Tuning a nanobody against a DUF2007 domain

The site on this DUF2007 domain-containing protein, from a Bacillota bacterium, poses two chemical problems at once. Its helices expose nonpolar side chains that need shelter from water, while acidic residues around them and along the C-terminal tail need water or a polar partner. A binder has to accommodate both. Every structure and outcome here is a computed prediction, with no laboratory measurement behind it.

Target sequence: MSMKLLVNCRDDFEAQMLEDVLKSANIPVHRQYRGFGDAAKIYTGLGQDVDLYVREQNLEEARQLLEAFRDGALDHEDQI

Starting nanobody: QVQLVESGGGLVQPGGSLRLSCAASGSNIFVRRFGWYRQAPGEQRESVASMRYDGTARYADSVKGRFTISRDNAKNTVALQMNSLKPEDTAVYYCHANILYGKVFGHYWGQGTQVTVSS

This is the structural model for those sequences.
């Protein structure tokens, strides 16, 4: 089953956050660095663009989950 | 399925310190925000501190500089380091979390832990 690009992340932190979101819905995800990402990180200590891939069968579900997550990311503290 | 488990309350003298901890139970959860709230007898519950997944923290004015919130995203835990405690900090402290579970965000609360600051 082919892997499809879900999203490009700015750095490892964003990638880890979105992976954690996807894992909360049991959607397997694969991280891939662009170009010399892993080597460049070791060599320079700077973050690199990170692509997240999912299996084609999960792509639409993953996209919908990320959309729901982003809509809720503007949530402020409730006074409960 | 999802539970918050708190620890760390107790009795302490003014000027003392306590560390509260809270863990969100379960796999397959994403904790967007942890918070600490407190309620003294006869008072309304108030926000003390909160921290988003990215580490952005907010504090009530009454605790700034004395309390420090921290979280461990890998363990789904949050802590509140309370220094320079005052009698007015006496309250039941509640852990709160805004959690994505089953593709739905919800609000979850711990049972509360008593903090008493007294001479």
């Amino acid at each position: 089953m082919s892997m499809k690009l879900l999203v490009n992340c700015r750095d490892d932190f964003e990638a880890q956050m979105l992976e954690d979101v996807l894992k909360s819905a049991n959607i397997p995800v694969h991280r891939q660095y662009r170009g010399f990402g892993d080597a460049a990180k070791i060599y320079t200590g700077l973050g690199q663009d990170v692509d997240l891939y999912v299996r084609e069968q999960n792509l639409e579900e993953a996209r919908q989950l990320l959309e729901a997550f982003r809509d809720g990311a503007l949530d402020h503290e409730d006074q409960i | 399925q999802v539970q918050l488990v708190e620890s760390g309350g107790g009795l302490v003298q003014p000027g003392g310190s306590l560390r509260l901890s809270c863990a969100a139970s379960g796999s397959n959860i994403f904790v967007r925000r942890f918070g600490w709230y407190r309620q003294a007898p006869g008072e309304q519950r108030e926000s003390v501190a909160s921290m988003r997944y990215d580490g952005t923290a907010r504090y009530a004015d009454s605790v700034k500089g004395r309390f420090t919130i921290s979280r461990d995203n890998a363990k789904n835990t949050v802590a509140l380091q309370m220094n320079s405690l005052k009698p007015e900090d006496t309250a039941v402290y509640y852990c709160h979390a805004n959690i994505l579970y089953g593709k739905v965000f919800g609000h979850y609360w711990g049972q509360g832990t008593q903090v008493t600051v007294s001479s």

Numbering runs sequentially along each chain, without an antibody scheme. Each design is compared with the parent, the best sequence so far.

At the start, binder F30 in CDR1 lies against target M17, D20, V21 and F69, and Y53 in CDR2 against F13 and M17. In CDR3, K103 pairs with target E61 and F105 touches F69. Binder R33 forms a salt bridge with D75 in the tail.

Against the target, the R32L/R33N form is predicted to perform on a par with the parent, which stays. In CDR1, R32 hydrogen-bonds to the backbone of target G72, whereas leucine rests on A73. N33 trades the D75 salt bridge for a hydrogen bond to the H76 backbone. The pose shifts and other tail contacts come and go, so gains may offset losses.

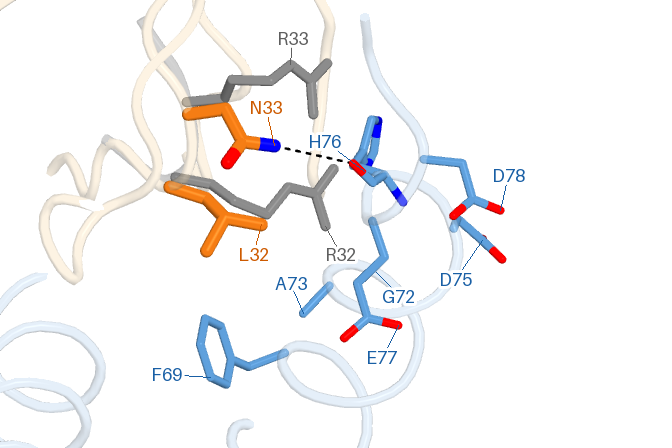
R32L/R33N near target G72, A73, D75 and H76, with old side chains gray, new ones orange and target residues blue. Here and below, any dashes link polar atoms that lie close in one sampled model; only those that persist from model to model count as bonds in the text.

Checked in silico, F30N/R32H/Y53H looks like a large downgrade. The model cannot place this design reliably. It replaces two large aromatics with smaller, more polar groups, which plausibly cover target M17, V21 and F69 poorly, and it also alters the residue bonded to G72.

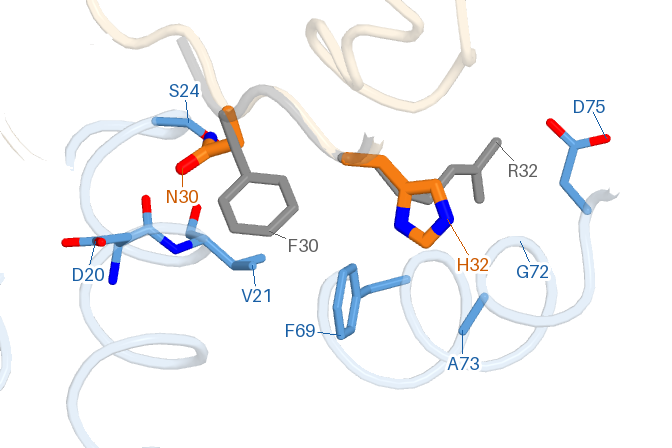
F30N/R32H laid onto the parent's pose, near target V21, F69 and G72.

For Y53R/D54I, the predicted call is sharply reduced binding. Both CDR2 residues touch target F13 in the parent, and Y53 also hydrogen-bonds to D20. Arginine could in principle pair with D20 and isoleucine cover F13, but no dependable complex emerges.

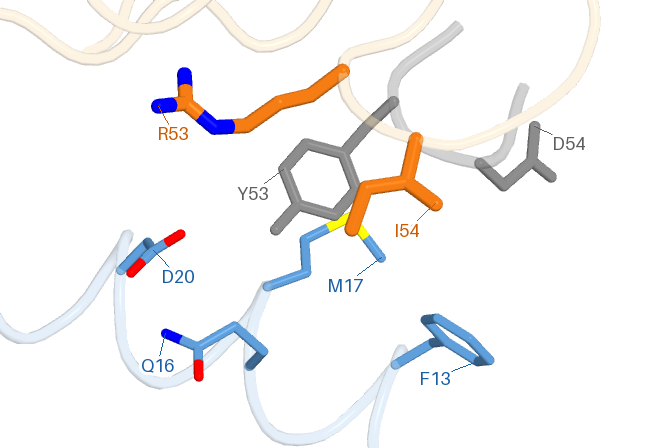
Y53R/D54I beside target F13, M17 and D20.

R32G/R33K likely makes a looser binder than the parent. Glycine removes the side chain that meets target G72 and makes CDR1 more flexible, while lysine keeps the charge facing D75 with less reach. The pose is uncertain, and either mutation could be responsible.

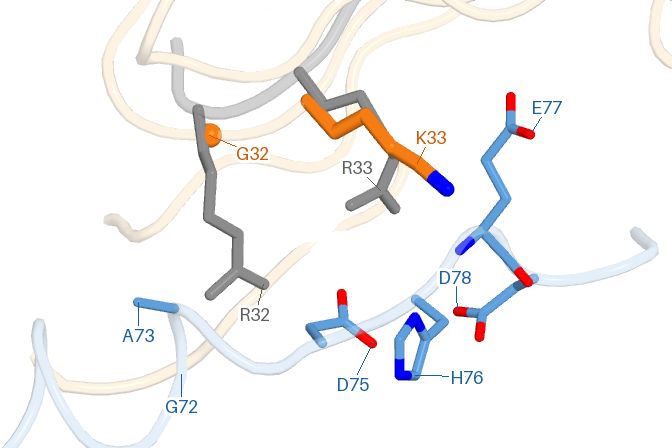
R32G/R33K laid onto the parent's pose, near target G72, D75 and E77.

Adding F30Y/R33K/H107K should make binding much weaker. Tyrosine brings a hydroxyl to the ring lying on target V21 and F69. The lysines replace residues that contact the acidic tail, R33 at D75 and H107 of CDR3 at D78. Their charge seems suitable, but without a trustworthy pose the effects cannot be separated.

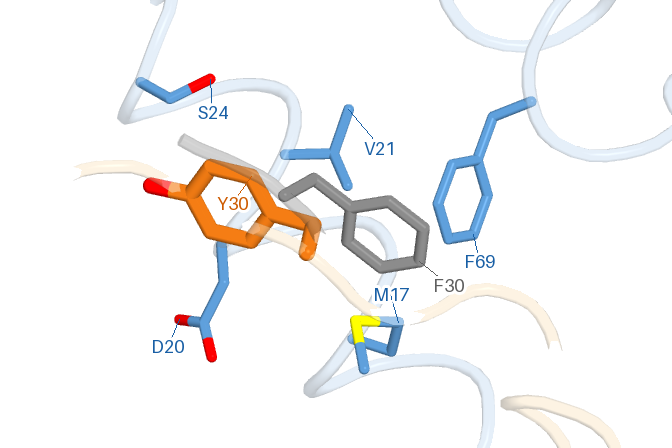
F30Y among target M17, D20, V21 and F69.

The computed affinity of F30K/Y53F/L100V comes out far behind, with no settled binding mode. Lysine puts a charge at a largely nonpolar patch, and F53 lacks the hydroxyl for target D20. Valine shortens a CDR3 residue that only grazes target V21, S24 and L65.

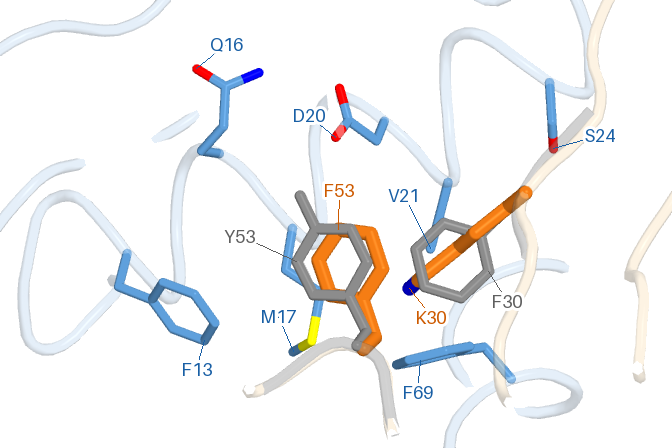
F30K/Y53F laid onto the parent's pose, near target M17, D20, V21 and F69.

The F30L/Y53H/N98H form is predicted to perform far worse than the parent. Leucine stays nonpolar but gives up the flat ring against target V21 and F69, and histidine offers M17 less surface. N98 in CDR3 has no lasting target contact to lose. Ring shape may matter, although the docking is too uncertain to show it.

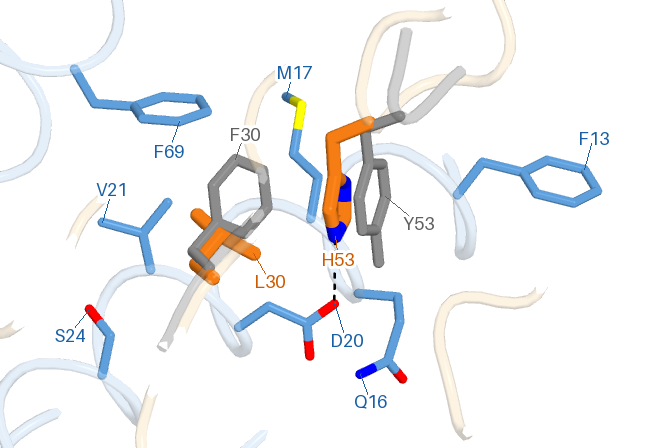
F30L/Y53H facing target F13, M17, V21 and F69.

In silico, N28S/F30M/L100M looks like a downgrade. Serine shortens the CDR1 residue touching target S24, and flexible methionines replace the ring on V21 and F69 and the leucine near L65. No clear pose results, again suggesting that nonpolar character alone is not enough.

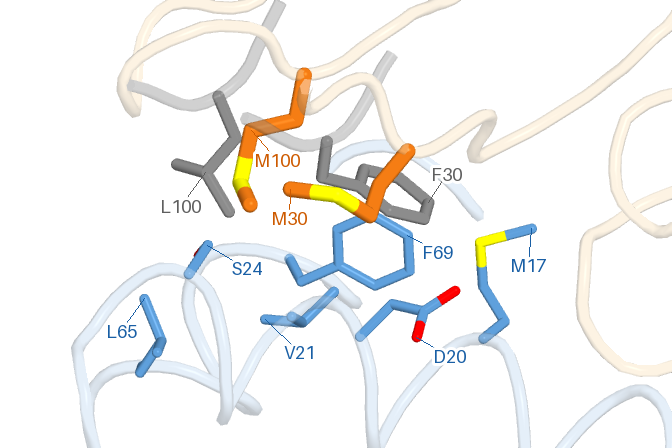
F30M/L100M near target V21, L65 and F69.

The predicted call on R32I/K103R/F105W is enhanced binding, and it becomes the parent. I32 gives up the hydrogen bond to target G72 but nestles against F69, G72 and A73, whose small side chains presumably let it come close. R103 preserves the E61 salt bridge and L65 contact. W105 leaves F69 to lie along D71, G72 and D75, hydrogen-bonding to D71 as phenylalanine cannot. Binder L100 now settles on L65, while F30 loses M17 and Y53 loses F13. The credit belongs to the three mutations together.

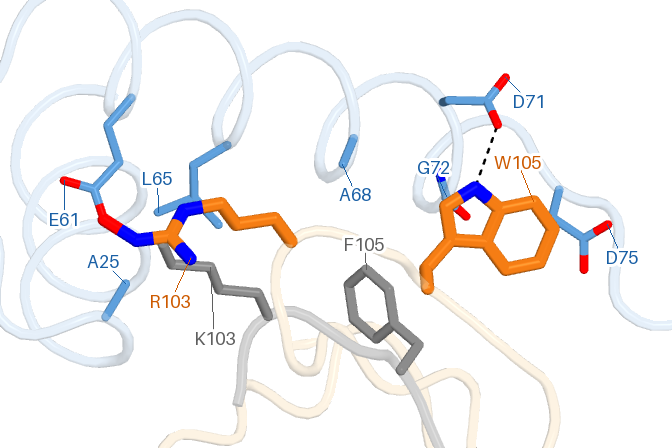
K103R/F105W beside target E61, L65, D71, G72 and D75.

W105K/H107N likely makes a far looser binder. Lysine offers charge to target D71 and D75 but sacrifices the broad indole surface, and asparagine replaces a histidine now hydrogen-bonded to D75. The model finds no convincing arrangement, so charge may be a poor substitute for this packing.

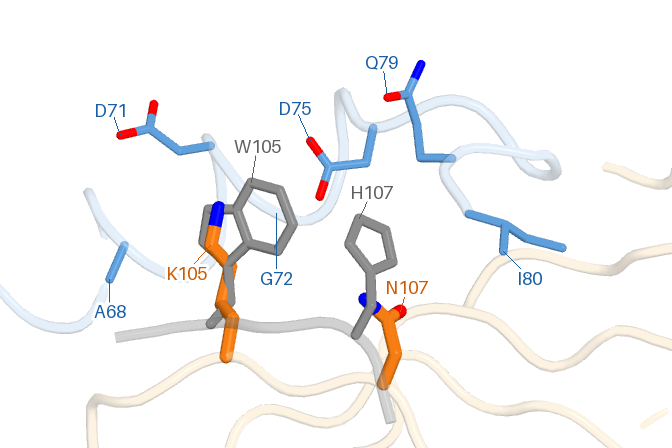
W105K/H107N near target D71, G72 and D75.

Introducing F30V/I32T/R103Y should weaken binding greatly. Valine and threonine shrink two side chains that share target F69, and tyrosine cannot form the salt bridge with E61. Several anchors change at once, and the complex becomes unreliable.

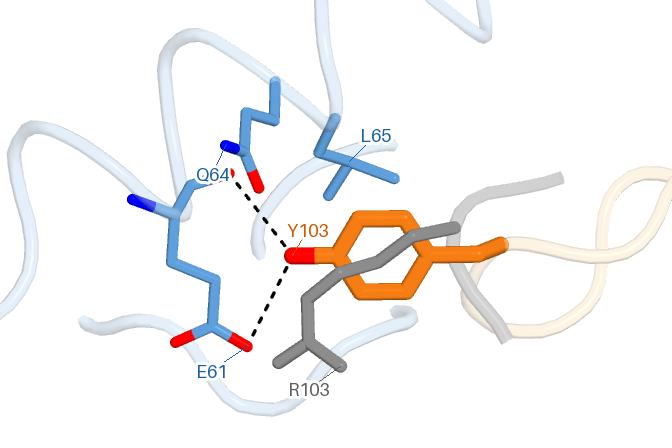
R103Y beside target E61 and L65.

The modelled affinity of R33I/Y53R comes out far behind the parent's. Isoleucine can supply neither the charge nor the side-chain hydrogen bonds that R33 offers target D75, and arginine removes the ring on M17 and D20. Either loss could explain why no pose stands out.

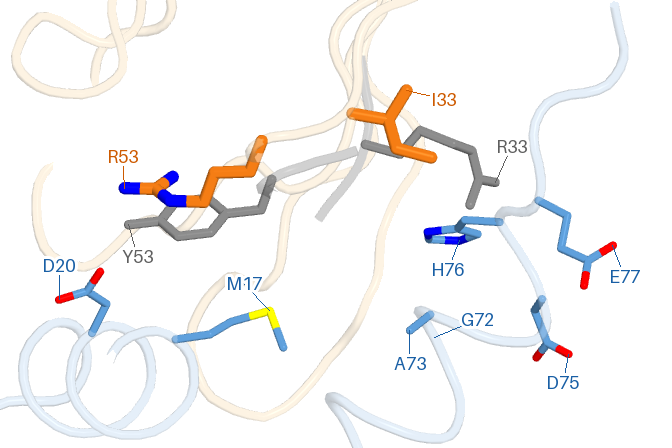
R33I/Y53R with target M17, D20, D75 and E77.

R52G/H107K is predicted to perform better, and takes over as the parent. Where H107 makes a hydrogen bond to target D75, lysine forms salt bridges with both D75 and E77, a natural match for the acidic tail. Position 52 in CDR2 has no persistent target contact before or after, though glycine could alter the loop, so lysine cannot take sole credit. Binder Y37 loses touch with I80, and Y53 no longer rests on D20.

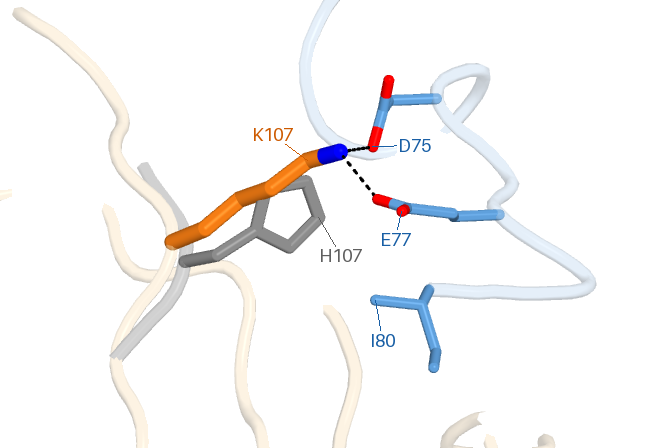
H107K near target D75 and E77.

Checked computationally, F30Y/R33K looks like a large downgrade. F30 touches target D20, V21 and F69, but tyrosine keeps only D20, perhaps because its hydroxyl is hard to bury. K33 keeps the bond to the A73 backbone, loses the one to D75 and pairs with D78. Binder W105 also loses its hydrogen bond to D71.

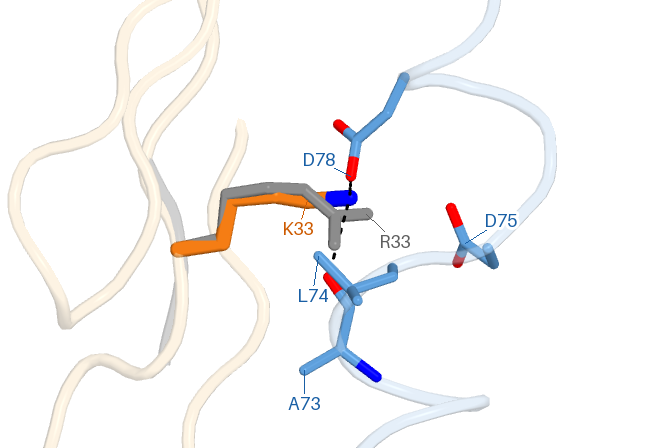
R33K near target A73, D75 and D78, with the old binder laid onto the new pose.

For N28L/I32A/L100A, the predicted call is greatly reduced binding. Leucine removes the amide that now hydrogen-bonds to target N26. The alanines cut back I32, on F69, G72 and A73, and L100, now on L65, A68 and F69. The placement is doubtful, plausibly because too little remains to cover F69.

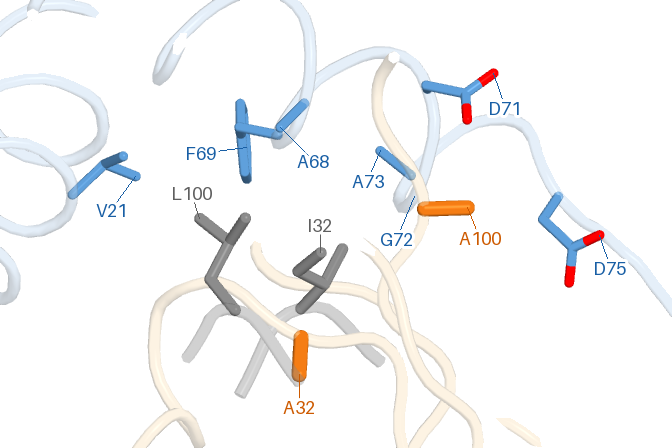
I32A/L100A laid onto the parent's pose, around target A68, F69 and A73.

N98S/L100S/R103Y likely makes a much looser binder. N98 now hydrogen-bonds to the backbone of target G72, which serine may be too short to reach. S100 offers a small polar group to L65 and F69, and Y103 forfeits the charge pairing with E61. With these CDR3 contacts altered, the model gives no credible pose.

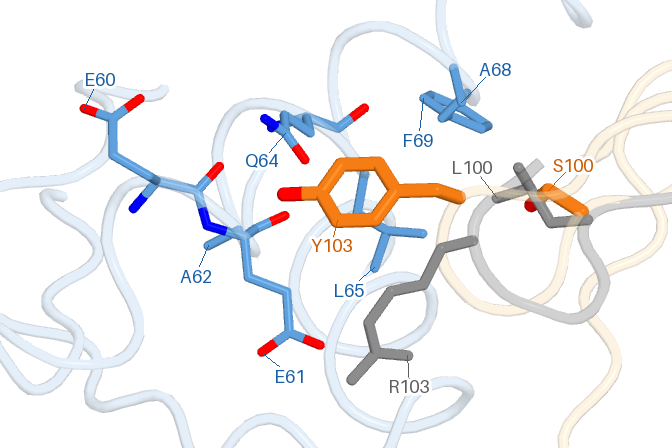
L100S/R103Y laid onto the parent's pose, near target E61, L65 and F69.

Adding R33K/F34W should make binding tighter, and this design becomes the parent. K33 keeps arginine's hydrogen bonds to the backbone of target A73 and D75 and also rests against D75. Neither residue at CDR1 position 34 holds a target contact, so the contacts hardly explain the gain, and tryptophan may act within the binder. Since F30Y/R33K fares so poorly on the same parent, F30Y is the likelier culprit there.

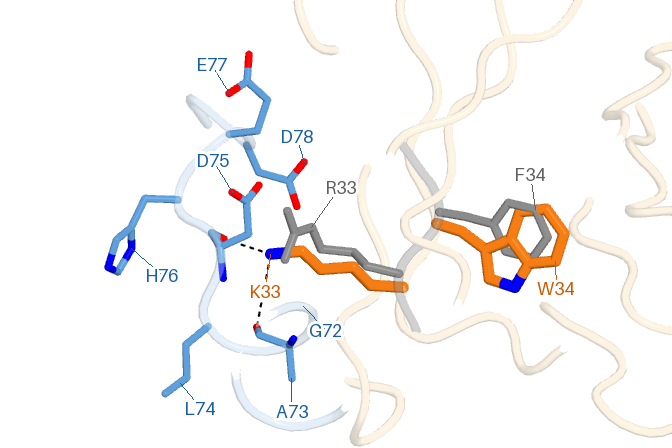
R33K/F34W near target A73 and D75.

The best design overall carries R32I/R33K/F34W/R52G/K103R/F105W/H107K. It is predicted to bind far better than the start, with moderate confidence in its interface.

Final nanobody: QVQLVESGGGLVQPGGSLRLSCAASGSNIFVIKWGWYRQAPGEQRESVASMGYDGTARYADSVKGRFTISRDNAKNTVALQMNSLKPEDTAVYYCHANILYGRVWGKYWGQGTQVTVSS

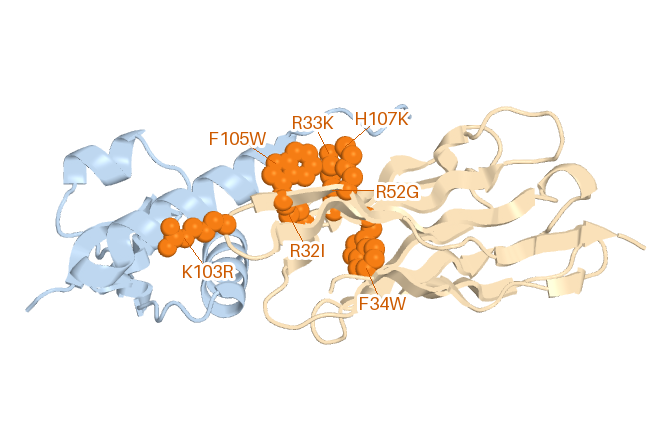
The final complex, with the target pale blue, the binder pale orange and side chains that differ from the start as orange spheres.

The predictions favor a nonpolar core around target F69, built from binder F30, I32, L100 and Y53, which ends up on M17, F69 and A73. They favor tryptophan at 105 along target A68, D71, G72 and D75, with amides at 28 and 98 for hydrogen bonds to N26 and the G72 backbone. At the acidic edges they favor positive side chains: R103 for E61, K107 for D75 and E77, and K33 for the backbone of A73 and D75. W34 and G52 accompany gains without a clear interface role.

The predictions argue against shrinking the core or making it polar, and against removing the charge at 103. Every design that replaces F30, Y53 or L100 fares worse, even with similar side chains. Because mutations always come in groups, these preferences are inferences about each position.